# Mutations in a minibinder against a hemerythrin-like protein

The target is a hemerythrin-like domain-containing protein from Actinomycetes.

Target sequence: MTTTHTADTDPTPASALRGSHARIPETGEPTVDQLRLPGQAAAPDGPLDPFMMYLAHHGFRRDLAEFAEAVPHTPVPDHTTWRALQARWSVFREILHHHHAGEDAWIWPMLESRCTSAERAVLDAMEAEHGMIDPLLEACDAGFATMAAGADADARAELSRVLAETHDHLAAHLAHEENDALTLIQQHLTVDEWTELEEKFGEDSSLRDALRLAPWMLKGLDDDTLGILRPRIPRPLWLFAKLGSRSFRRADRRAFRYHPDATH

Starting binder sequence: GDLDDDELQALKIRLYAEALELVRELGPRITPRSIERRYRRFMRRQGLDGIDPARWEELRRLFFEYVDVAGEMEHFSFF

A model of the two together, with the target as the first chain:
Amino acid sequence: MTTTHTADTDPTPASALRGSHARIPETGEPTVDQLRLPGQAAAPDGPLDPFMMYLAHHGFRRDLAEFAEAVPHTPVPDHTTWRALQARWSVFREILHHHHAGEDAWIWPMLESRCTSAERAVLDAMEAEHGMIDPLLEACDAGFATMAAGADADARAELSRVLAETHDHLAAHLAHEENDALTLIQQHLTVDEWTELEEKFGEDSSLRDALRLAPWMLKGLDDDTLGILRPRIPRPLWLFAKLGSRSFRRADRRAFRYHPDATH
Amino acid sequence: GDLDDDELQALKIRLYAEALELVRELGPRITPRSIERRYRRFMRRQGLDGIDPARWEELRRLFFEYVDVAGEMEHFSFF
Repeated sequence: MTTTHTADTDPTPASALRGSHARIPETGEPTVDQLRLPGQAAAPDGPLDPFMMYLAHHGFRRDLAEFAEAVPHTPVPDHTTWRALQARWSVFREILHHHHAGEDAWIWPMLESRCTSAERAVLDAMEAEHGMIDPLLEACDAGFATMAAGADADARAELSRVLAETHDHLAAHLAHEENDALTLIQQHLTVDEWTELEEKFGEDSSLRDALRLAPWMLKGLDDDTLGILRPRIPRPLWLFAKLGSRSFRRADRRAFRYHPDATH
Repeated sequence: GDLDDDELQALKIRLYAEALELVRELGPRITPRSIERRYRRFMRRQGLDGIDPARWEELRRLFFEYVDVAGEMEHFSFF
């Protein structure tokens, strides 16, 4: 069990904060084997199982990487593909918006009342980072709309540049959240409280939303990972993944038609 | 085969929505007979009461499964 972080020469903010106001699990509840997905920066120990958050983060990293790779290879005159890319981008945007909005509305406020000043600075950074990423996301929205309406190679190049910048900023933000905010979640929230928060994220979700979200979350996971998830995910969500998979895969193939790894 | 893969997938989604409605309407009063009756009514409304018997039985088994799954969601409360 040797972990090497060559880019980490100093203690992260999470390391510094863990010792200052740590919260021990109240009843010695069993710790959870934390989910670790490709690209994930951390999986803080504790009694909570935030696997849905890790799945969402995996999907955000995956989608941005795929958009960033596909866009420069998509021919400018292929209007059908640009409309498919725009529609697929809107799926990513809706899911990301819901995720960030739920964090800002429900998770950070619950933690703020329990955190030290140093710990609260982490939560303030999370909200500030959401606000700093928003203009980049809006620029991508406009770029995809421009390409879908008919544009040129200069517009494609600009969209490609903004996507790469958005990818870098969001990946850094997700890593910051995984290292520091998830540590505070494990330290300060009970299992019952976390369950209530998860329920709030699911409120007002339509069947249509679930049929889209479930296959989106599971895309790109190998069979070993899916096996690990099997007992964690409620049976209805597996059904939604199965029922929505055909439609999702079709939209995905159309959007990413020119992704370099689309056909081997 | 009267249904292509896309039509079949769309039908299965509607079948689940019907199961969810049944669970909300009857809750603990659900019986195998009520499930069977609802399935037959649903298929008639879809214009599919004369399809291939193997396909009919496949969808019937799925409907029973979907009622069970929809009941599990009510227990979890997505509120």

Every structure and outcome described here is a computed prediction, and none is a laboratory measurement.

1. Changing the binder's leucine 11 to alanine and phenylalanine 76 to leucine gives a predicted gain over the starting design. Position 11, in helix 1, has no steady target contact either way. In helix 3, Phe76 rests on the target's Pro234, whereas Leu76 only grazes Gly202. Helix 1 trades contacts: Tyr16 gains the target's Leu243 and a hydrogen bond to the Pro236 backbone but leaves Leu207, Leu20 reaches Phe240, and Ile13 loses Leu211. Neither mutation can be credited alone, and both enter the current lead.

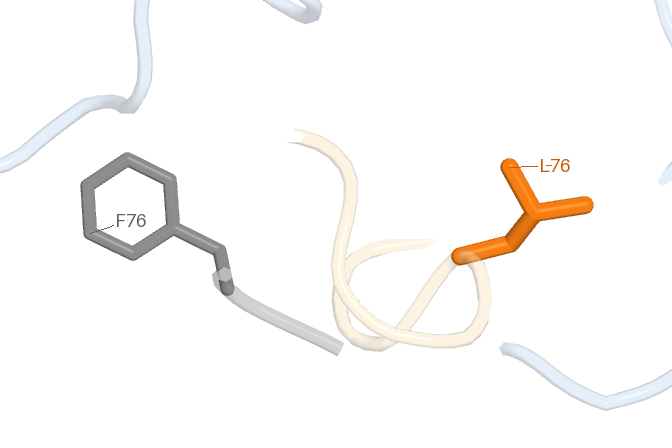
Phenylalanine 76 to leucine, with no target residue near enough to draw; close-ups show old side chains in gray, new ones in orange and target residues in blue. These views use one predicted model apiece and draw its polar contacts as dashes; the description keeps to bonds found in a majority of the models.

2. The mutant with lysine 12 to methionine, leucine 76 to isoleucine and phenylalanine 79 to leucine is inferior by the score. Met12 settles against the target's Leu243 and Ile76 against Phe240. Leu79, at the binder's tail, meets the target's Trp194 and Phe201, and its backbone hydrogen-bonds to His99. However, the helix 1 rearrangement of the first mutant is reversed, which may outweigh these additions. The lead is unchanged.

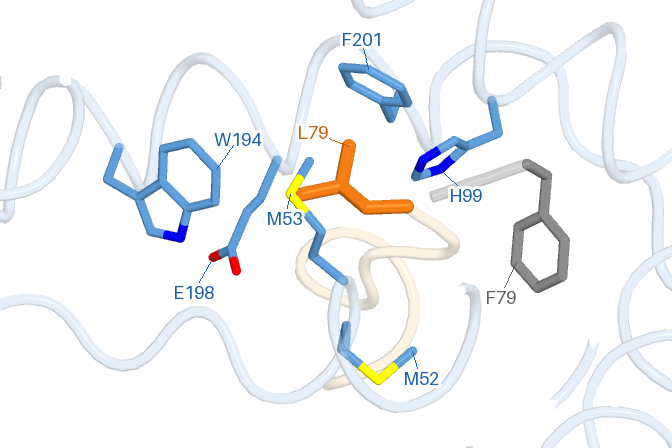
Phenylalanine 79 to leucine, with target residues including His99, Trp194 and Phe201.

3. Isoleucine 13 to alanine with tyrosine 16 to phenylalanine is predicted to be severely damaging. In the current lead, Ile13 brushes the target's Leu211 and Leu243, while Tyr16 lies against Leu239, Phe240 and Leu243 and bonds to the Pro236 backbone. The mutant cannot be placed reliably on the target, so it has no contacts to compare, and it is discarded.

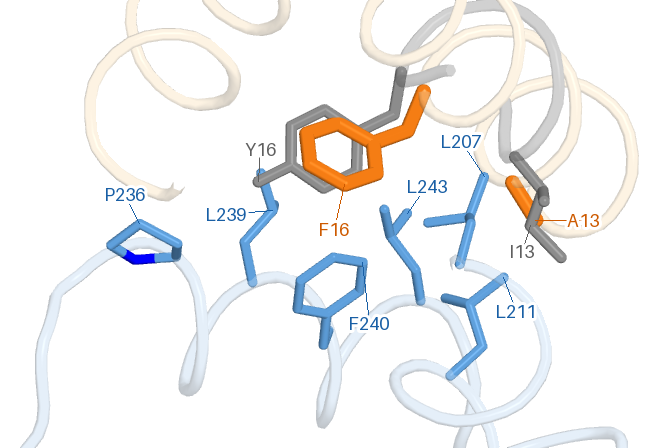
Isoleucine 13 to alanine and tyrosine 16 to phenylalanine, with the target's Leu211, Pro236, Leu239, Phe240 and Leu243.

4. Combining tyrosine 16 to phenylalanine, isoleucine 51 to valine and leucine 62 to aspartate is predicted to be advantageous. Positions 51 and 62 stay clear of the target. Phe16 gives up the hydrogen bond but adds the target's Leu207 to Leu239, Phe240 and Leu243, nonpolar surroundings that suit a plain aromatic ring. As the binder shifts, its Asp5, Gln9 and Ile13 pack against Arg246, Leu243 and Leu211 respectively, and its Leu20 leaves Phe240. All three mutations are kept. Since Phe16 is accommodated here, Ala13 is the likelier cause of the previous loss.

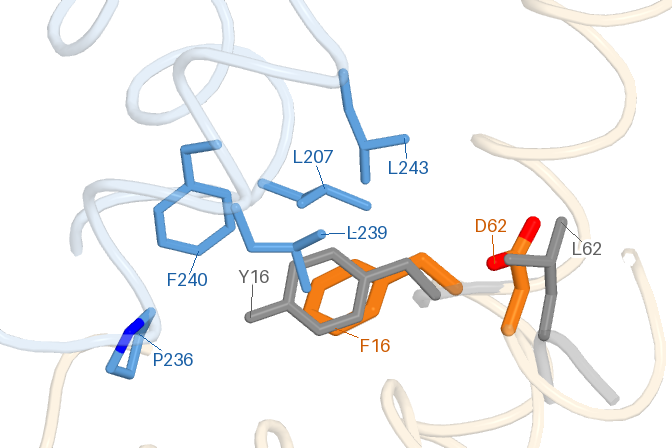
Tyrosine 16 to phenylalanine and leucine 62 to aspartate, with the target's Leu207, Leu239, Phe240 and Leu243.

5. A predicted loss follows from aspartate 5 to glutamate, glutamate 72 to lysine and phenylalanine 79 to tyrosine. Position 5 still leans on the target's Arg246, and position 79 swaps a faint touch on Ser205 for one on Phe201. The clearest change is in helix 3, where Lys72 replaces a salt bridge to the target's Arg235 with a like charge. The binder's Phe78 also leaves Pro236. None of the three is retained.

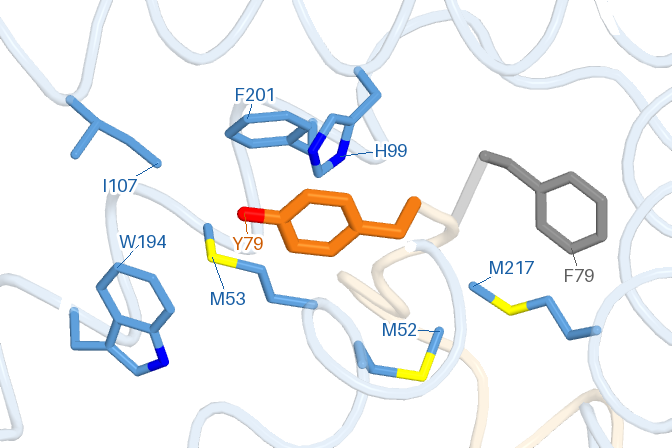
Phenylalanine 79 to tyrosine, with target residues including His99, Trp194 and Phe201.

6. Phenylalanine 78 to leucine is predicted to be tolerated, with essentially no change. Phe78, in the tail, sits on the target's Pro236, while Leu78 merely skims Gly202. That ring contact therefore seems dispensable. The current lead keeps Phe78.

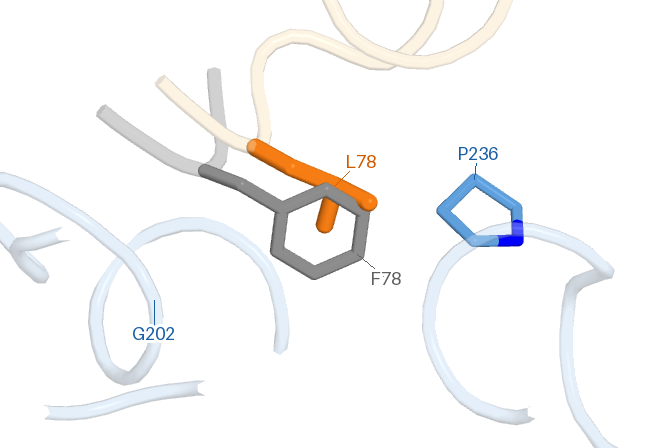
Phenylalanine 78 to leucine, with the target's Gly202 and Pro236.

7. Isoleucine 13 to methionine together with phenylalanine 16 to histidine brings a large predicted loss. Met13 holds the target's Leu211 and adds Leu243, but His16 loses Leu239. The binder moves, its Gln9 no longer packs against Leu243, and its Phe78 passes from Pro236 to Leu237. A polar imidazole among leucines and a phenylalanine is a plausible cause, although Met13 may contribute. Both mutations are dropped.

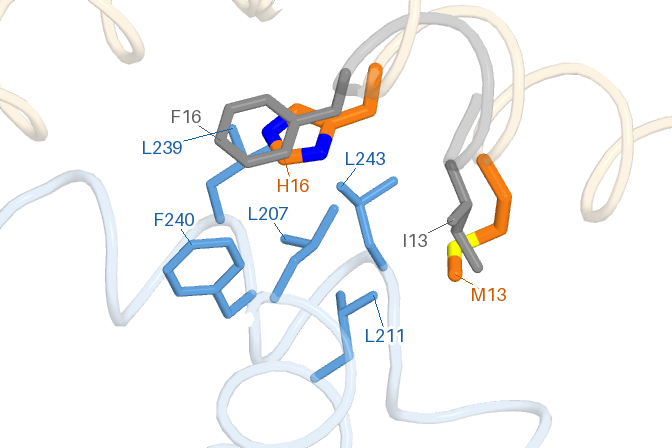
Isoleucine 13 to methionine and phenylalanine 16 to histidine, with the target's Leu207, Leu211, Leu239, Phe240 and Leu243.

8. On its own, glutamate 72 to lysine is inferior to the current lead by the score. Packing and ion pairing with the target's Arg235 again give way to neighboring positive charges. The binder's Leu76 gains Phe240 and its Phe78 loses Pro236. Electrostatic repulsion is the natural inference, and this mutation could by itself account for the loss in mutant 5. Glu72 stays.

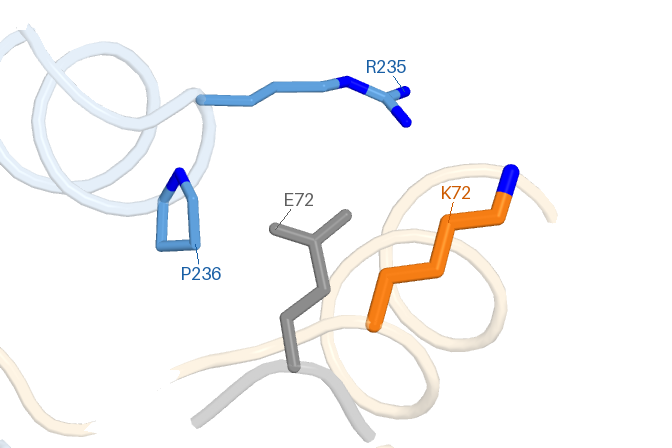
Glutamate 72 to lysine, with the target's Arg235 and Pro236.

9. With serine 77 to glycine and phenylalanine 78 to methionine, the mutant is superior by the score. Position 77 has no lasting target contact in either form, and Met78 takes over the ring's place on the target's Pro236. The binder repositions so that its Glu72 also meets Pro236. A more pliable tail may ease the fit, though the two effects cannot be separated. This mutant becomes the current lead.

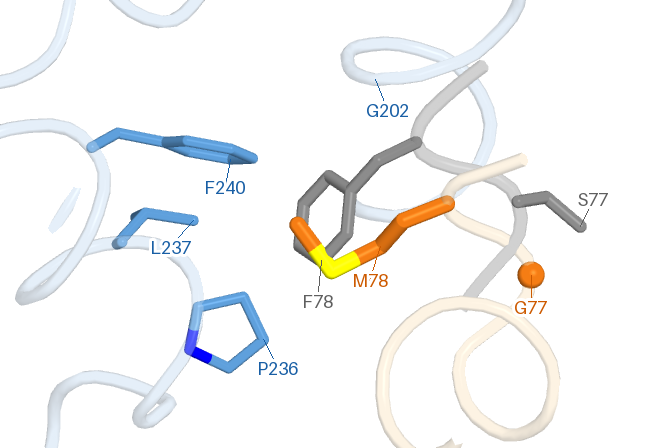
Serine 77 to glycine and phenylalanine 78 to methionine, with the target's Pro236, Leu237 and Phe240.

10. Glutamine 9 to proline is predicted to be damaging. Gln9, in helix 1, hydrogen-bonds to the backbone of the target's Leu243 and lies against Arg246. Proline keeps the Arg246 contact but cannot donate a hydrogen bond, and it may strain the helix. A new bond from the binder's Asp5 backbone to Arg246 apparently does not compensate, so Gln9 remains.

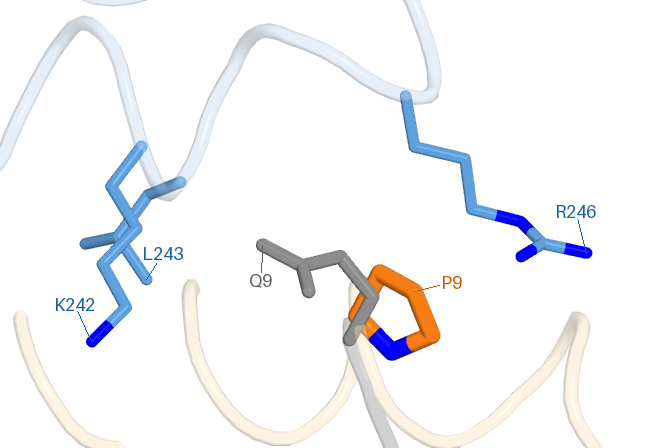
Glutamine 9 to proline, with the target's Lys242, Leu243 and Arg246.

11. Lysine 12 to glutamate produces a large predicted loss. Both side chains only graze the target's Leu243, so the contacts do not explain the result. The reversed charge may be unwelcome near the acidic start of the binder's helix 1, but this is conjecture. Lys12 is kept.

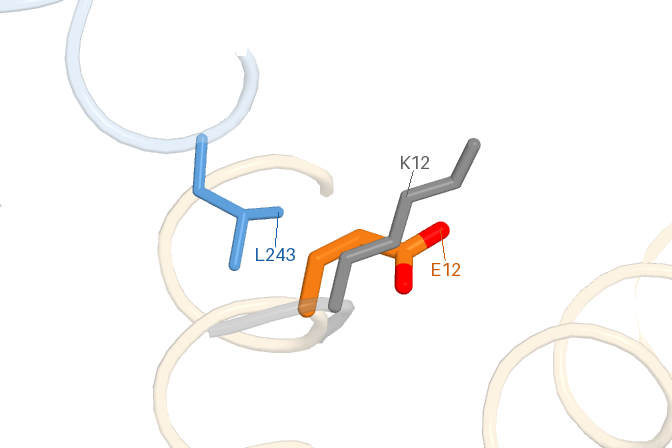
Lysine 12 to glutamate, with the target's Leu243.

12. Replacing valine 69 with threonine is predicted to be strongly damaging. Val69, in helix 3, nestles against the target's Arg235, Pro236 and Leu239. Threonine has a similar shape but loses Arg235, and its hydroxyl probably sits poorly against the other two, which are nonpolar. The binder's Phe79 picks up Ser205 and Phe240 without rescuing the mutant, which is set aside.

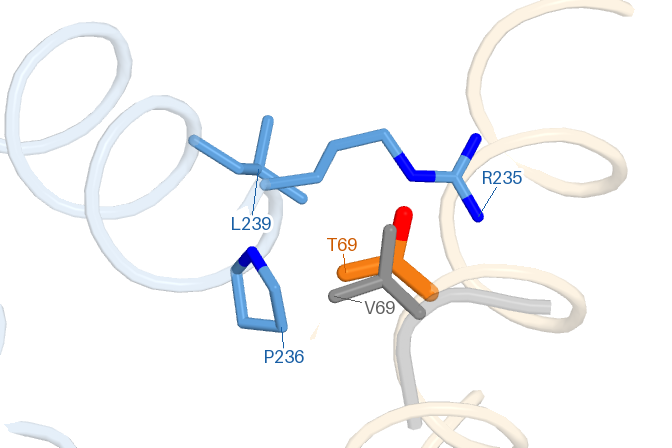
Valine 69 to threonine, with the target's Arg235, Pro236 and Leu239.

13. Glutamate 65 to tyrosine yields a predicted gain. Glu65, a turn before Val69 in helix 3, has no steady partner on the target, whereas the tyrosine reaches the target's Leu239. Its ring probably extends the nonpolar cover over that leucine. Tyr65 joins the current lead.

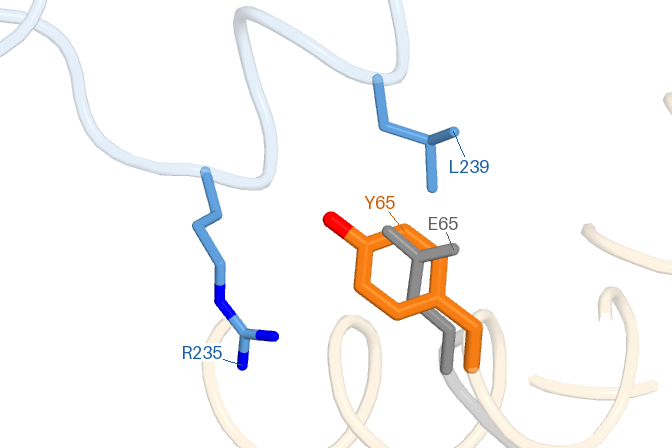
Glutamate 65 to tyrosine, with the target's Arg235 and Leu239.

14. The mutant carrying lysine 12 to proline, aspartate 68 to glutamate and leucine 76 to isoleucine is far inferior by the score. Glu68 lacks the salt bridge that Asp68 makes with the target's Arg235, and Ile76 loses a light touch on Pro234. Pro12 still brushes Leu243 but may distort helix 1: the binder shifts, breaking its Asp6 salt bridge to Arg246 and its Gln9 bond to the Leu243 backbone. Blame cannot be apportioned, and all three are rejected.

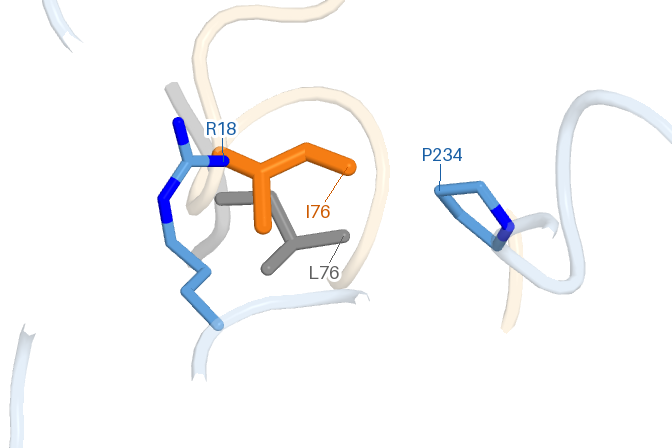
Leucine 76 to isoleucine, with the target's Arg18 and Pro234.

15. Phenylalanine 16 to tyrosine plus methionine 73 to tyrosine gives a large predicted loss. Tyr16 keeps the target's Leu207, Leu239 and Phe240 but loses Leu243. Tyr73, in helix 3, touches the target's Pro236 and Phe240 as methionine does. These small differences hardly explain the outcome. Earlier leads accommodate Tyr16, so bulk at position 73 is a suspect, though an unproven one. The lead stands.

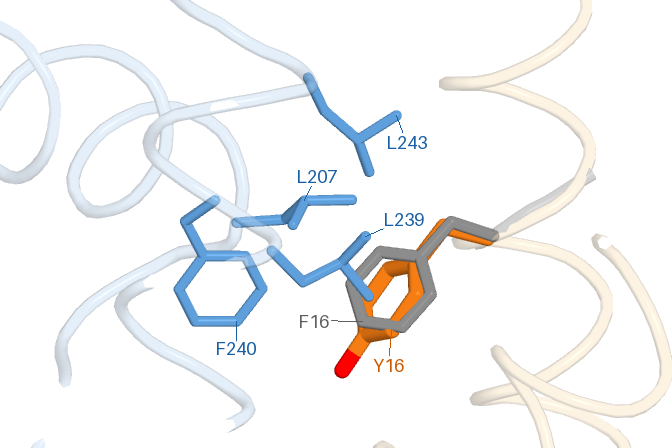
Phenylalanine 16 to tyrosine, with the target's Leu207, Leu239, Phe240 and Leu243.

16. Methionine 73 to alanine is predicted to be advantageous. Alanine stays on the target's Pro236 and gives up Phe240, while the binder's Leu76 gains Pro234, Met78 gains Leu237 and Phe79 gains Ser206. The smaller side chain probably leaves room for the end of helix 3 and the tail to settle onto the target. Ala73 is adopted.

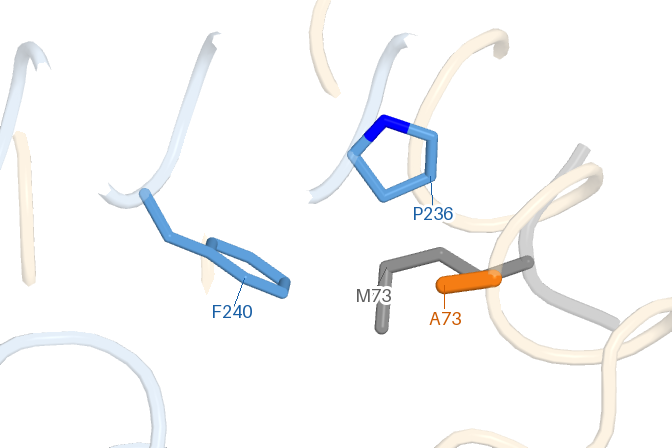
Methionine 73 to alanine, with the target's Pro236 and Phe240.

Mutant 16 is the best design overall, far superior to the start by the score and with a confidently predicted interface. It carries Ala11, Phe16, Val51, Asp62, Tyr65, Ala73, Leu76, Gly77 and Met78.

Final binder sequence: GDLDDDELQAAKIRLFAEALELVRELGPRITPRSIERRYRRFMRRQGLDGVDPARWEELRRDFFYYVDVAGEAEHLGMF

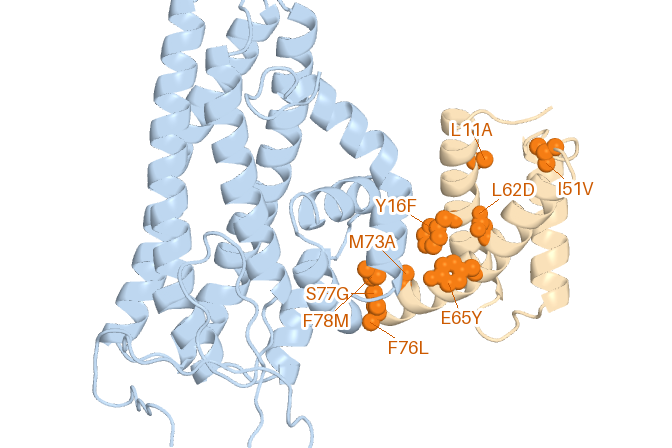
The final complex, with the target in pale blue, the binder in pale orange and side chains that differ from the start as orange spheres.

Against this target, the predictions favor a nonpolar core flanked by acidic residues. In the binder's helix 1, Ile13 covers the target's Leu211, and Phe16 fits among Leu207, Leu239 and Phe240. In helix 3, Tyr66 and Val69 cover the target's Leu239, and a small residue suits position 73, over Pro236. Tyrosine is preferred to glutamate at 65, although its contact does not persist in the final model. The binder's Leu76, Met78 and Phe79 extend the nonpolar surface over Pro234, Pro236, Leu237, Leu207, Ala210 and Phe240. At the edges, the binder's Asp68 and Glu72 pair with the target's Arg235, Asp6 pairs with Arg246 and Arg250, and Gln9 donates a hydrogen bond to the Leu243 backbone.

The predictions disfavor proline at binder position 9, glutamate at 12, threonine at 69 and lysine at 72. Proline at 12, alanine at 13, histidine at 16, glutamate at 68 and tyrosine at 73 also look unfavorable, but are seen only alongside other mutations.